Fitting a nanobody to a RelE family toxin

The surface covered by this nanobody consisted of a helical face and a neighbouring strand on a RelE family toxin, part of a toxin-antitoxin system from Lactobacillaceae. All structures and outcomes described here came from computation, and none was measured in an experiment.

Target sequence: MEVNFYQAGCKNFFKKHVQQTDLIKSRITAAIDQERLTGMSKVKLASRHRVNGCPVYEFRLNLGKIGSARLAFTVANEQATVYFISSKLQKSSFSHDVERIIEKIC

Starting nanobody: EVQLVESGGGLVQPGGSLTLSCAASGFTISSRTTAWYRQAPGKKRELVAGIYSGGRTYYMDSVKGRFTISRDNAKNSVYLQMNSLRAEDTAVYYCATFELRSVEDGYEVALDLWGQGTLVTVSS

Modelled complex:
């Protein structure tokens, strides 16, 4: 599935990983695809708010030596959009940051 | 011991075709996501195409319609069929795998493995 990355929510994370950006995007795409194929059983809601009518899902992704991240995304029309990525793994901090990002969209 | 071994590289004229092979030993290739990368001299290694453990394929825009990735589980191998080759496709091609493990709150990338590469030269 095609995965798009919302600049405002993802730029700070990718700036820290300039040399590995394509690799990280490949891993995120694989994880979202696998989650879709298994019925979205691992995700939780990242926010009570929706983006363009779509629920905002989140999961944690351990990228091995690169480190761990949490990402927030929507799925619509066989496309996914990642709205926020953070290396900070605390759920309350993550949800707060997601809501700040998606508030600007809605 | 786990290994990936690429083969099938060589010299080919523009417009020609090559098939690259990636043979896995010591593990089952279908349990992992496999991707082809390439690196031209003086350039960063870039993703070309991949096949998920579930069998879905993906391609970079620069190779869509020219390259096809496939998997043969009986031979424990992944292939890259390269058609309509261009000089810009000249690079060392690497096969790489990883496993996505389900964990309680998401996924873990594990078992990163790279082959040693096979050279493709597209020249008149």
């Amino acid at each position: 599935m095609e995965v798009n990355f919302y600049q405002a929510g993802c730029k700070n994370f990718f700036k820290k990983h300039v040399q590995q950006t394509d690799l990280i995007k490949s891993r995120i795409t694989a994880a979202i695809d696998q989650e879709r194929l298994t019925g979205m059983s691992k995700v939780k809601l990242a926010s009570r708010h929706r983006v363009n009518g779509c629920p905002v899902y989140e999961f944690r992704l351990n990228l091995g030596k690169i480190g761990s991240a949490r990402l927030a995304f929507t799925v619509a029309n066989e496309q996914a959009t990642v709205y926020f990525i953070s290396s900070k793994l605390q759920k309350s901090s993550f949800s707060h940051d997601v809501e700040r990002i998606i508030e600007k969209i809605c | 011991e786990v290994q990936l071994v690429e083969s099938g590289g060589g010299l080919v004229q523009p417009g020609g075709s090559l098939t690259l092979s990636c043979a896995a030993s010591g593990f089952t290739i279908s349990s992992r996501t496999t991707a082809w990368y390439r690196q031209a001299p003086g350039k960063k290694r870039e993703l070309v195409a991949g096949i998920y453990s579930g069998g879905r394929t993906y391609y970079m825009d620069s190779v869509k319609g020219r390259f096809t990735i496939s998997r043969d589980n009986a031979k424990n191998s992944v292939y890259l069929q390269m058609n309509s080759l261009r000089a810009e496709d000249t690079a060392v091609y690497y096969c790489a795998t990883f496993e996505l493990r389900s964990v309680e709150d998401g996924y873990e990338v594990a078992l990163d493995l790279w082959g040693q590469g096979t050279l493709v030269t597209v020249s008149s």

Numbering ran sequentially along each chain, without an antibody scheme. At the start, the binder's CDR3 loop made backbone hydrogen bonds with target Arg60 and Asn62 and rested against the helix from Arg27 to Glu35, which CDR2 also reached. Each round made swaps in the parent sequence, meaning the best binder up to that point.

Round 1 changed Thr33 to Val, Ser102 to Pro, Val103 to Thr and Asp105 to Gly. Thr33 had no stable contact, Ser102 and Val103 grazed target Lys42, and Asp105 lay against target Arg60, bonded backbone to backbone. The modelled interaction stayed about the same, and the parent sequence was retained. Gly105 lost the packing but kept the hydrogen bond, suggesting that the backbone mattered more here than the side chain.

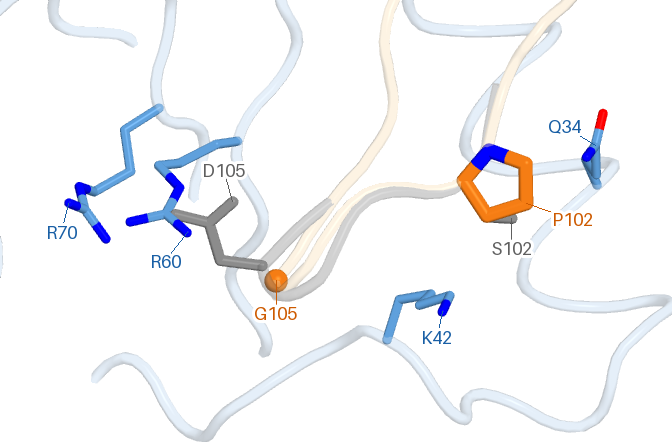
Asp105 to Gly and Ser102 to Pro near target Gln34, Lys42, Arg60 and Arg70, with old side chains gray, new ones orange and target residues blue. Here and below, any dashes link polar atoms that lie close in one sampled model; some don't hold up in repeat predictions, and the text doesn't count them.

Round 2 swapped Thr57 to Lys and Leu111 to Gln, at positions without a lasting target contact. Predicted binding was essentially unchanged, and neither swap was kept. The new polar side chains found no partners either, which probably explained the indifference.

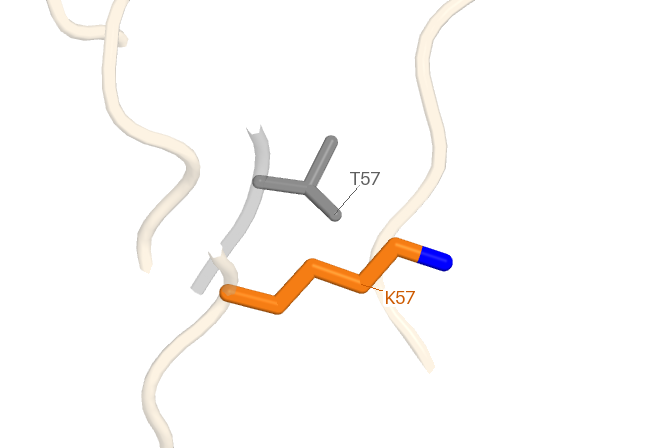
Thr57 to Lys, with no target residue close enough to draw.

Round 3 combined Ser53 to Thr, Gly54 to Ser, Ser102 to Pro and Glu104 to Asp. Ser53 and Ser102 brushed target Gln34, Ser102 and Glu104 brushed target Lys42, and Gly54 had no regular partner. The modelled interaction got stronger, making this the parent sequence. Ser54 now lightly touched target Asp33 and Leu37, while binder Arg56 and Tyr107 lost their packing on target Met1 and Ala31, respectively. These shifts did not readily explain the gain.

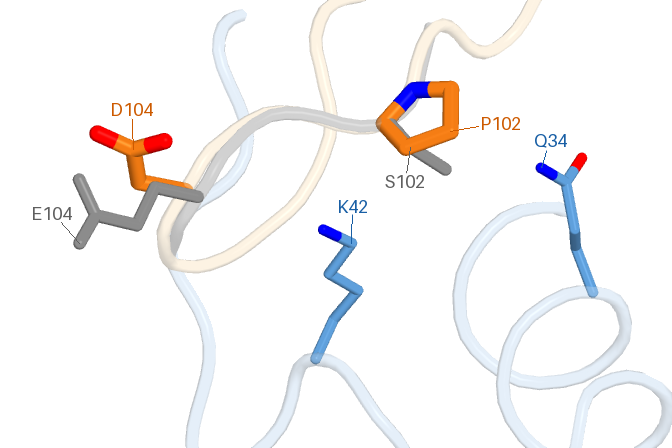
Ser102 to Pro and Glu104 to Asp beside target Gln34 and Lys42.

Round 4 changed Leu100 to Tyr and Asp105 to Tyr. Leu100 sat on target Ala30, Ala31 and Gln34, while Asp105 now formed salt bridges with target Arg60 and Arg70. The pair was predicted to impair binding and was dropped. The binder adopted a different pose, with Tyr100 on target Gln34 and Tyr105 on target Lys91. The rings may have been too large for the original fit, and neither offered a charge to the arginines.

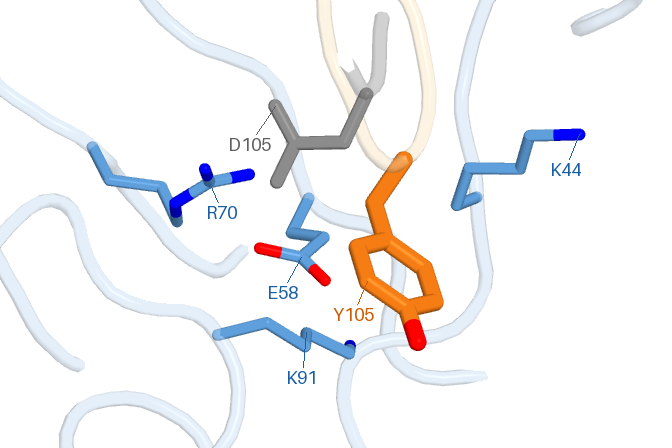
Asp105 to Tyr near target Lys44, Glu58, Arg70 and Lys91, with the old binder laid onto the new pose.

Round 5 brought Ser54 to Trp, Tyr58 to Gln, Tyr107 to Ile and Glu108 to Thr. Ser54 skimmed the helix, Tyr58 hydrogen-bonded to target Ser26, Tyr107 nestled against target Gln34, Glu35 and Lys42, and Glu108 touched target Asn62. The modelled interaction got much weaker, and the rejected variant could not be placed reliably. Losing the ring at 107 and its hydrogen bond to Glu35 was one plausible cause.

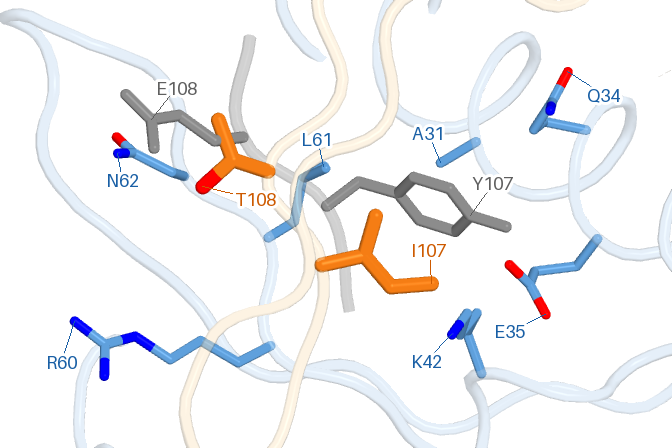
Tyr107 to Ile and Glu108 to Thr among target Gln34, Glu35, Lys42, Arg60 and Asn62.

Round 6 swapped Phe98 to Tyr and Gly106 to Gln. Phe98 rested on target Arg27 and Ala30, and Gly106 passed close to target Lys42, Phe59 and Arg60. Predicted binding was severely impaired, so the parent sequence stood. No dependable pose emerged. A buried hydroxyl at 98 or crowding at 106 could have been responsible.

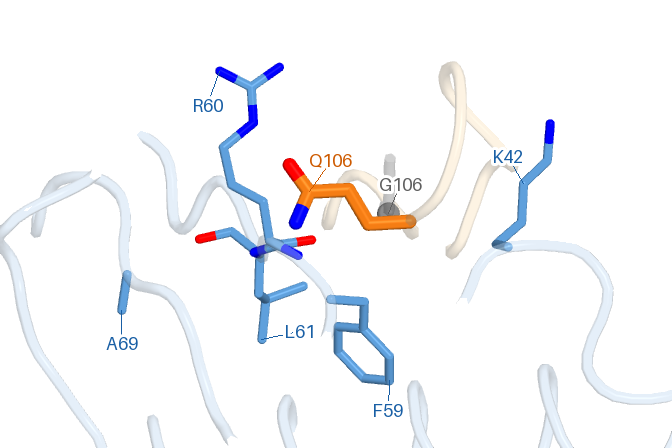
Gly106 to Gln near target Lys42, Phe59 and Arg60, with the variant laid onto the earlier pose.

Round 7 changed Ser31 to Thr, Thr33 to Val, Val103 to Ile and Leu111 to Asn. Only Val103 had a steady contact, a backbone hydrogen bond to target Lys42. The set was predicted to improve binding and was carried forward. Ile103 kept that bond, and Val33 settled against target Ala30. A nonpolar valine suited an alanine neighbour, but the same swap had made no such contact in round 1, so it could not take sole credit.

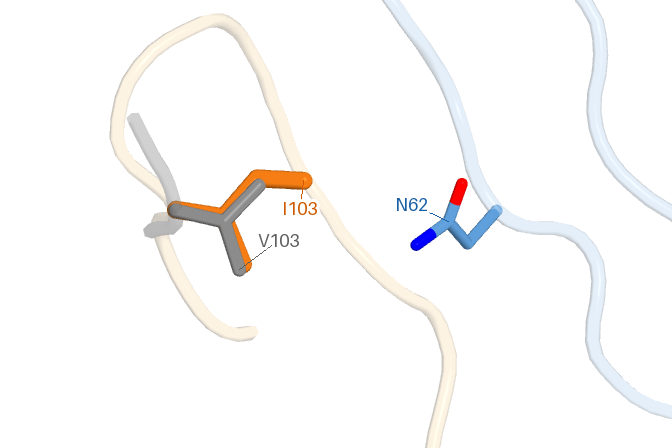
Val103 to Ile beside target Asn62.

Round 8 tried Phe98 to Ser and Gly106 to Val, replacing the ring on target Arg27 and Ala30 and the glycine beside the target strand. The modelled interaction became far weaker, and both swaps were discarded. There was no trustworthy pose. Serine probably left a gap over the helix, while branched valine may have obstructed the strand pairing.

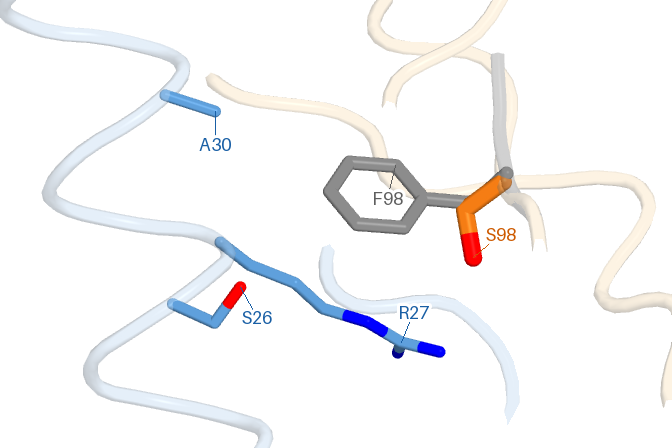
Phe98 to Ser near target Ser26, Arg27 and Ala30, with the variant laid onto the earlier pose.

Round 9 combined Phe98 to Thr, Leu100 to Gln, Ile103 to Trp and Asp105 to Trp. Phe98 and Leu100 covered target Ala30, while Ile103 and Asp105 bonded to target Lys42 and Arg60, respectively. These swaps were predicted to impair binding greatly and were not kept. The binder had no clear placement, plausibly because the helix lost its hydrophobic cover just as the loop gained bulk.

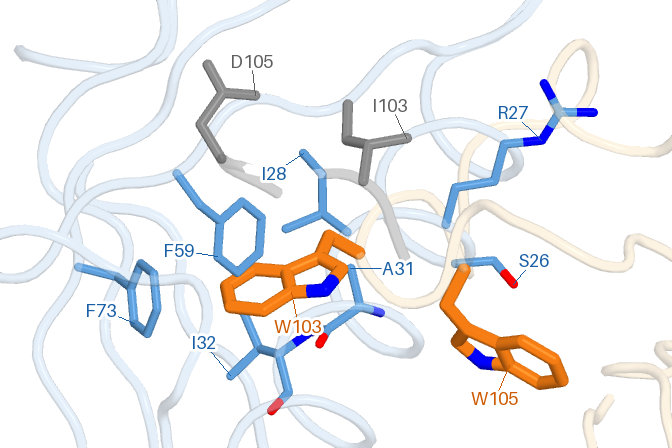
Asp105 to Trp and Ile103 to Trp, with target Arg27, Ala31, Phe59 and Phe73 and the variant laid onto the earlier pose.

Round 10 changed Ser54 to Asp, Leu100 to Tyr, Pro102 to Thr and Asp112 to Thr. Ser54 and Pro102 made glancing contacts, Leu100 covered the target's helical alanines, and Asp112 formed a salt bridge with target Arg27. A much weaker modelled interaction left the parent sequence in place. In an altered pose, Tyr100 met target Lys42 and Thr112 merely grazed target Ala30. Both variants containing Tyr100 had shifted, hinting that it fitted poorly, though the lost salt bridge may also have counted.

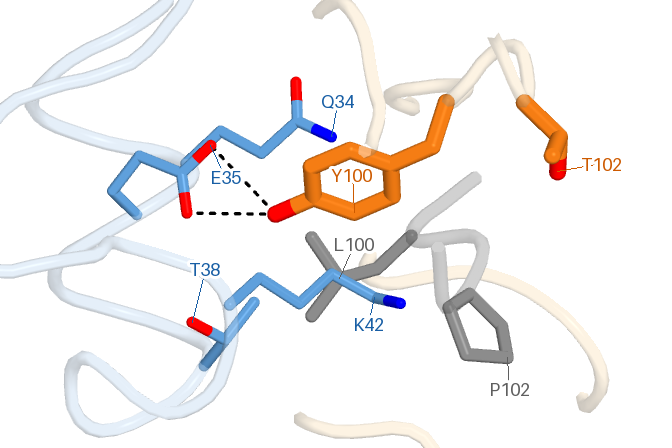
Leu100 to Tyr and Pro102 to Thr near target Gln34, Glu35, Thr38 and Lys42, with the old binder laid onto the new pose.

Round 11 swapped Ile103 to Asn, Asp105 to Trp, Gly106 to Leu and Glu108 to Lys. This stretch ran along target Lys42, Arg60 and Asn62. Predicted binding fell sharply, and the variant was set aside without a reliable pose. Large side chains at 105 and 106 may have kept the backbones apart.

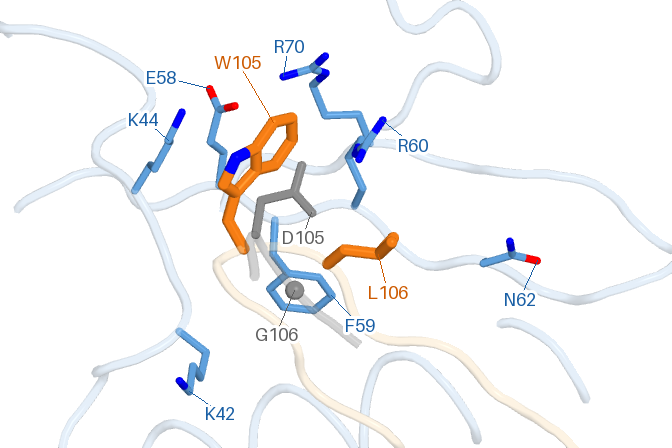
Asp105 to Trp and Gly106 to Leu near target Lys42, Phe59, Arg60 and Arg70.

Round 12 made a single swap, Ala110 to Val, at a CDR3 position with no persistent target contact. The modelled interaction got stronger, and Val110 joined the parent sequence. It made no steady contact either. Valine favors an extended backbone, so it perhaps steadied neighbouring binder Val109 against the target strand.

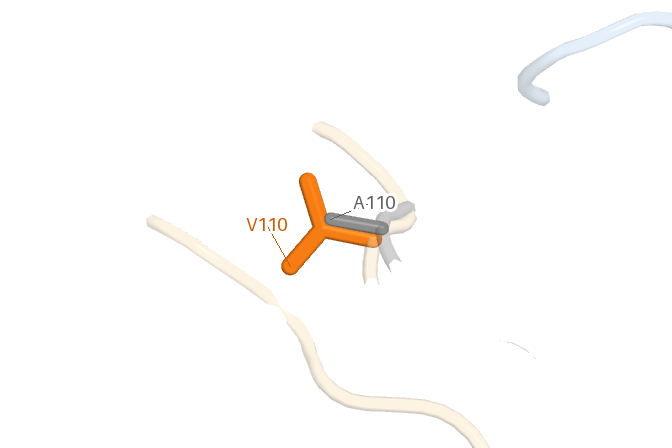
Ala110 to Val, with no target residue within drawing range.

Round 13 changed Thr28 to Ser, Arg32 to Tyr, Thr34 to Met and Asp104 to Glu. The CDR1 residues had no stable target partners, and Asp104 brushed target Lys42. The combination was predicted to impair binding severely and was rejected. Contacts at the swapped positions were unchanged, but binder Leu47 lost its hold on target Asp22, and Tyr58 its bond to target Ser26. The CDR1 swaps may have disturbed the fit indirectly.

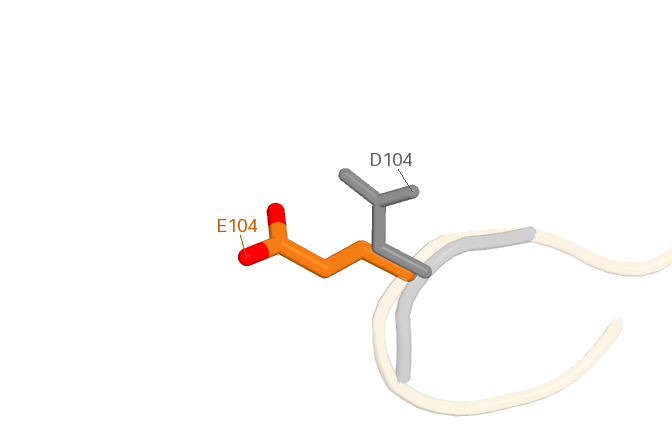
Asp104 to Glu, with no target residue near enough to show.

Round 14 paired Leu100 to Thr with Asp105 to Trp. Leu100 lay on target Ala30, Ala31 and Gln34, and Asp105 engaged target Arg60 and Arg70. The modelled interaction got far weaker, so neither swap was adopted. No convincing pose remained. Threonine was possibly too short and polar for the helix, or tryptophan too bulky beside the strand.

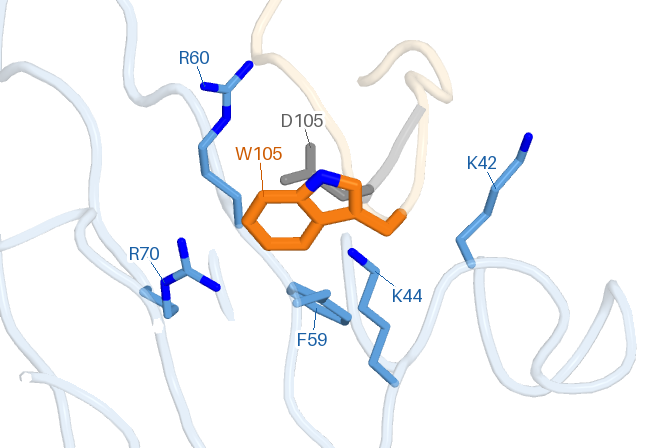
Asp105 to Trp among target Lys42, Lys44, Phe59, Arg60 and Arg70.

Round 15 tried Thr34 to Ser, Thr57 to Lys, Ile103 to Val and Val110 to Ala. Only Ile103 held the target, through its backbone bond to Lys42. Predicted binding was impaired, and the parent sequence stayed. Val103 preserved that bond, but framework Tyr37 and Leu47 lost contact with target Leu23 and Asp22. Undoing the swap from round 12 probably contributed.

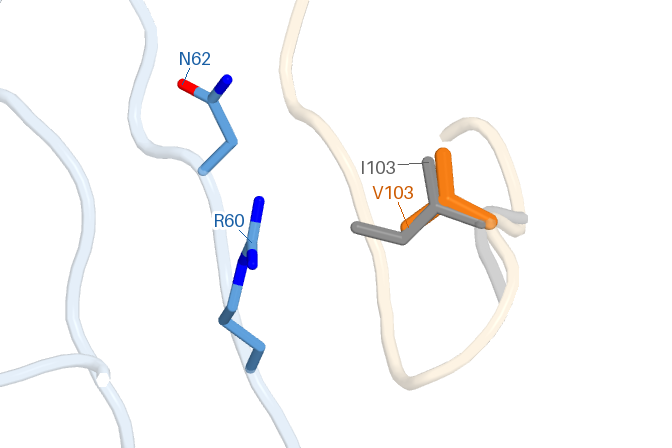
Ile103 to Val beside target Arg60 and Asn62.

Round 16 swapped Thr57 to Leu and Glu99 to Arg, where neither old residue consistently touched the target. The pair was predicted to improve binding and entered the parent sequence. Neither new residue gained a partner, and binder Tyr58 lost its hydrogen bond to target Ser26, so the contacts left this gain unexplained.

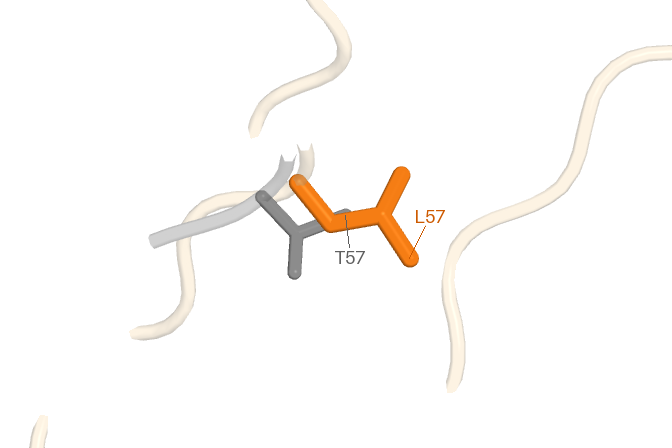
Thr57 to Leu, with no target residue close enough to appear.

Round 17 changed Ile29 to Leu and Tyr107 to Trp. Ile29 had no steady contact, whereas Tyr107 lay against target Gln34, Glu35 and Lys42. The modelled interaction strengthened, and both swaps were kept. Trp107 preserved the packing and the hydrogen bonds to target Glu35, Arg60 and Asn62, and also reached Phe59. Elsewhere, binder Ser54 gained a hydrogen bond to target Asp33. The larger ring likely filled the space between helix and strand better, although Leu29 was not tested separately.

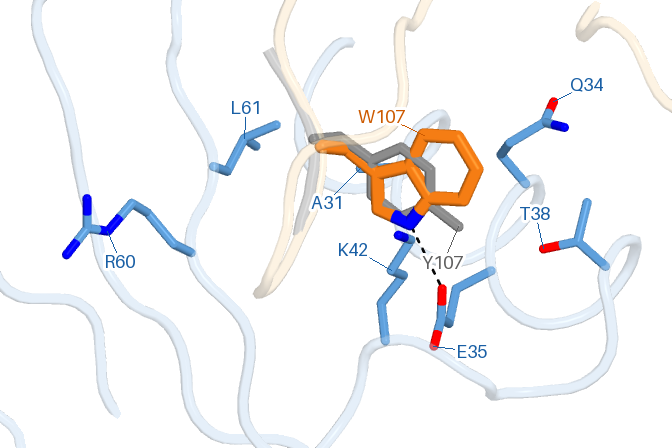
Tyr107 to Trp among target Ala31, Gln34, Glu35, Lys42 and Arg60.

Round 18 combined Tyr52 to Leu with Trp107 to Gln. Tyr52 covered target Thr29 and Ala30, and Trp107 spanned the target's helix and strand. Binding was predicted to be greatly impaired, and the swaps were dropped. The variant had no well-defined pose, probably because the smaller side chains could not replace those broad aromatic surfaces.

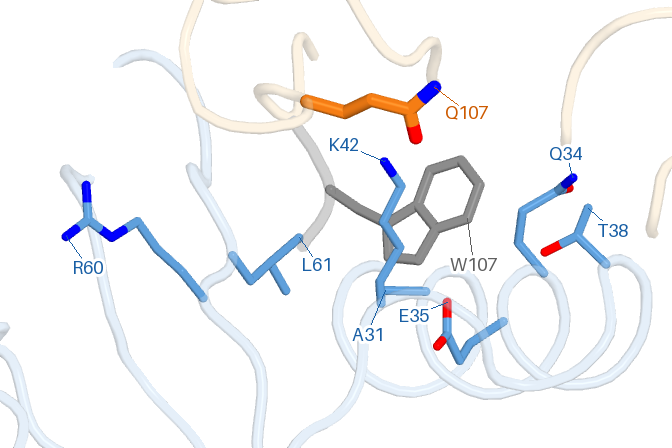
Trp107 to Gln near target Gln34, Glu35, Lys42 and Arg60, with the variant laid onto the earlier pose.

Round 19 swapped Pro102 to Lys and Asp112 to Ile. Pro102 grazed target Lys42, and Asp112 paired with target Arg27. The modelled interaction got much weaker, leaving the parent sequence unchanged. No secure placement was found. Isoleucine could not form the salt bridge, and the new lysine may have been repelled by target Lys42.

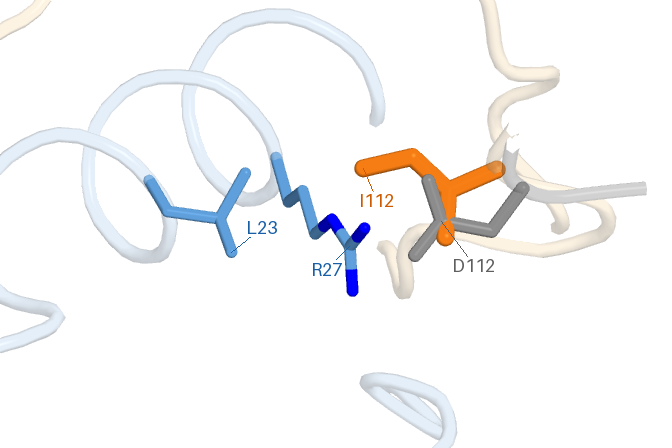
Asp112 to Ile near target Leu23 and Arg27, with the variant laid onto the earlier pose.

The best design came from round 17, with a modelled interaction far stronger than at the start. It carried the swaps of rounds 3, 7, 12, 16 and 17.

Final nanobody: EVQLVESGGGLVQPGGSLTLSCAASGFTLSTRVTAWYRQAPGKKRELVAGIYTSGRLYYMDSVKGRFTISRDNAKNSVYLQMNSLRAEDTAVYYCATFRLRPIDDGWEVVNDLWGQGTLVTVSS

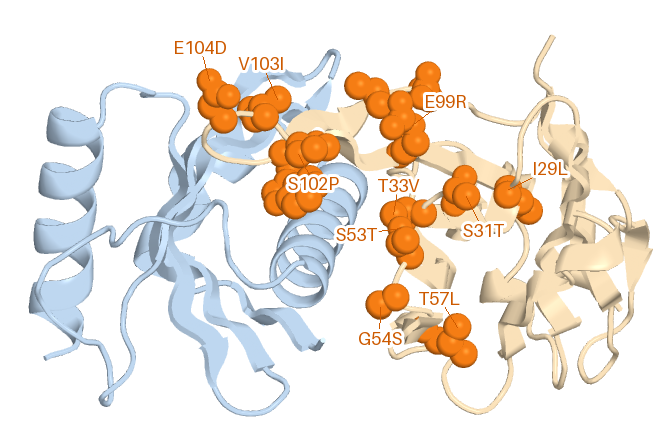
The whole final complex, with the target pale blue, the binder pale orange and side chains that differ from the start as orange spheres.

Along the target helix, the predictions favored hydrophobic cover around Ala30, supplied by binder Val33, Tyr52, Phe98 and Leu100, with an acidic residue at binder position 112 facing target Arg27. Between helix and strand they favored a large aromatic hydrogen-bond donor at binder position 107, tryptophan in the best design. Along the strand they favored backbone pairing through binder residues 105, 107 and 109, with aspartate or glycine at 105, glycine at 106 and a supporting valine at 110.

The predictions disfavored variants with bulk at binder positions 105 or 106, replacements for Phe98 or Leu100, no ring at 107, no charge at 112, or lost framework contacts with target Asp22 and Leu23. Those changes all came in combinations, so their individual costs remained inferences.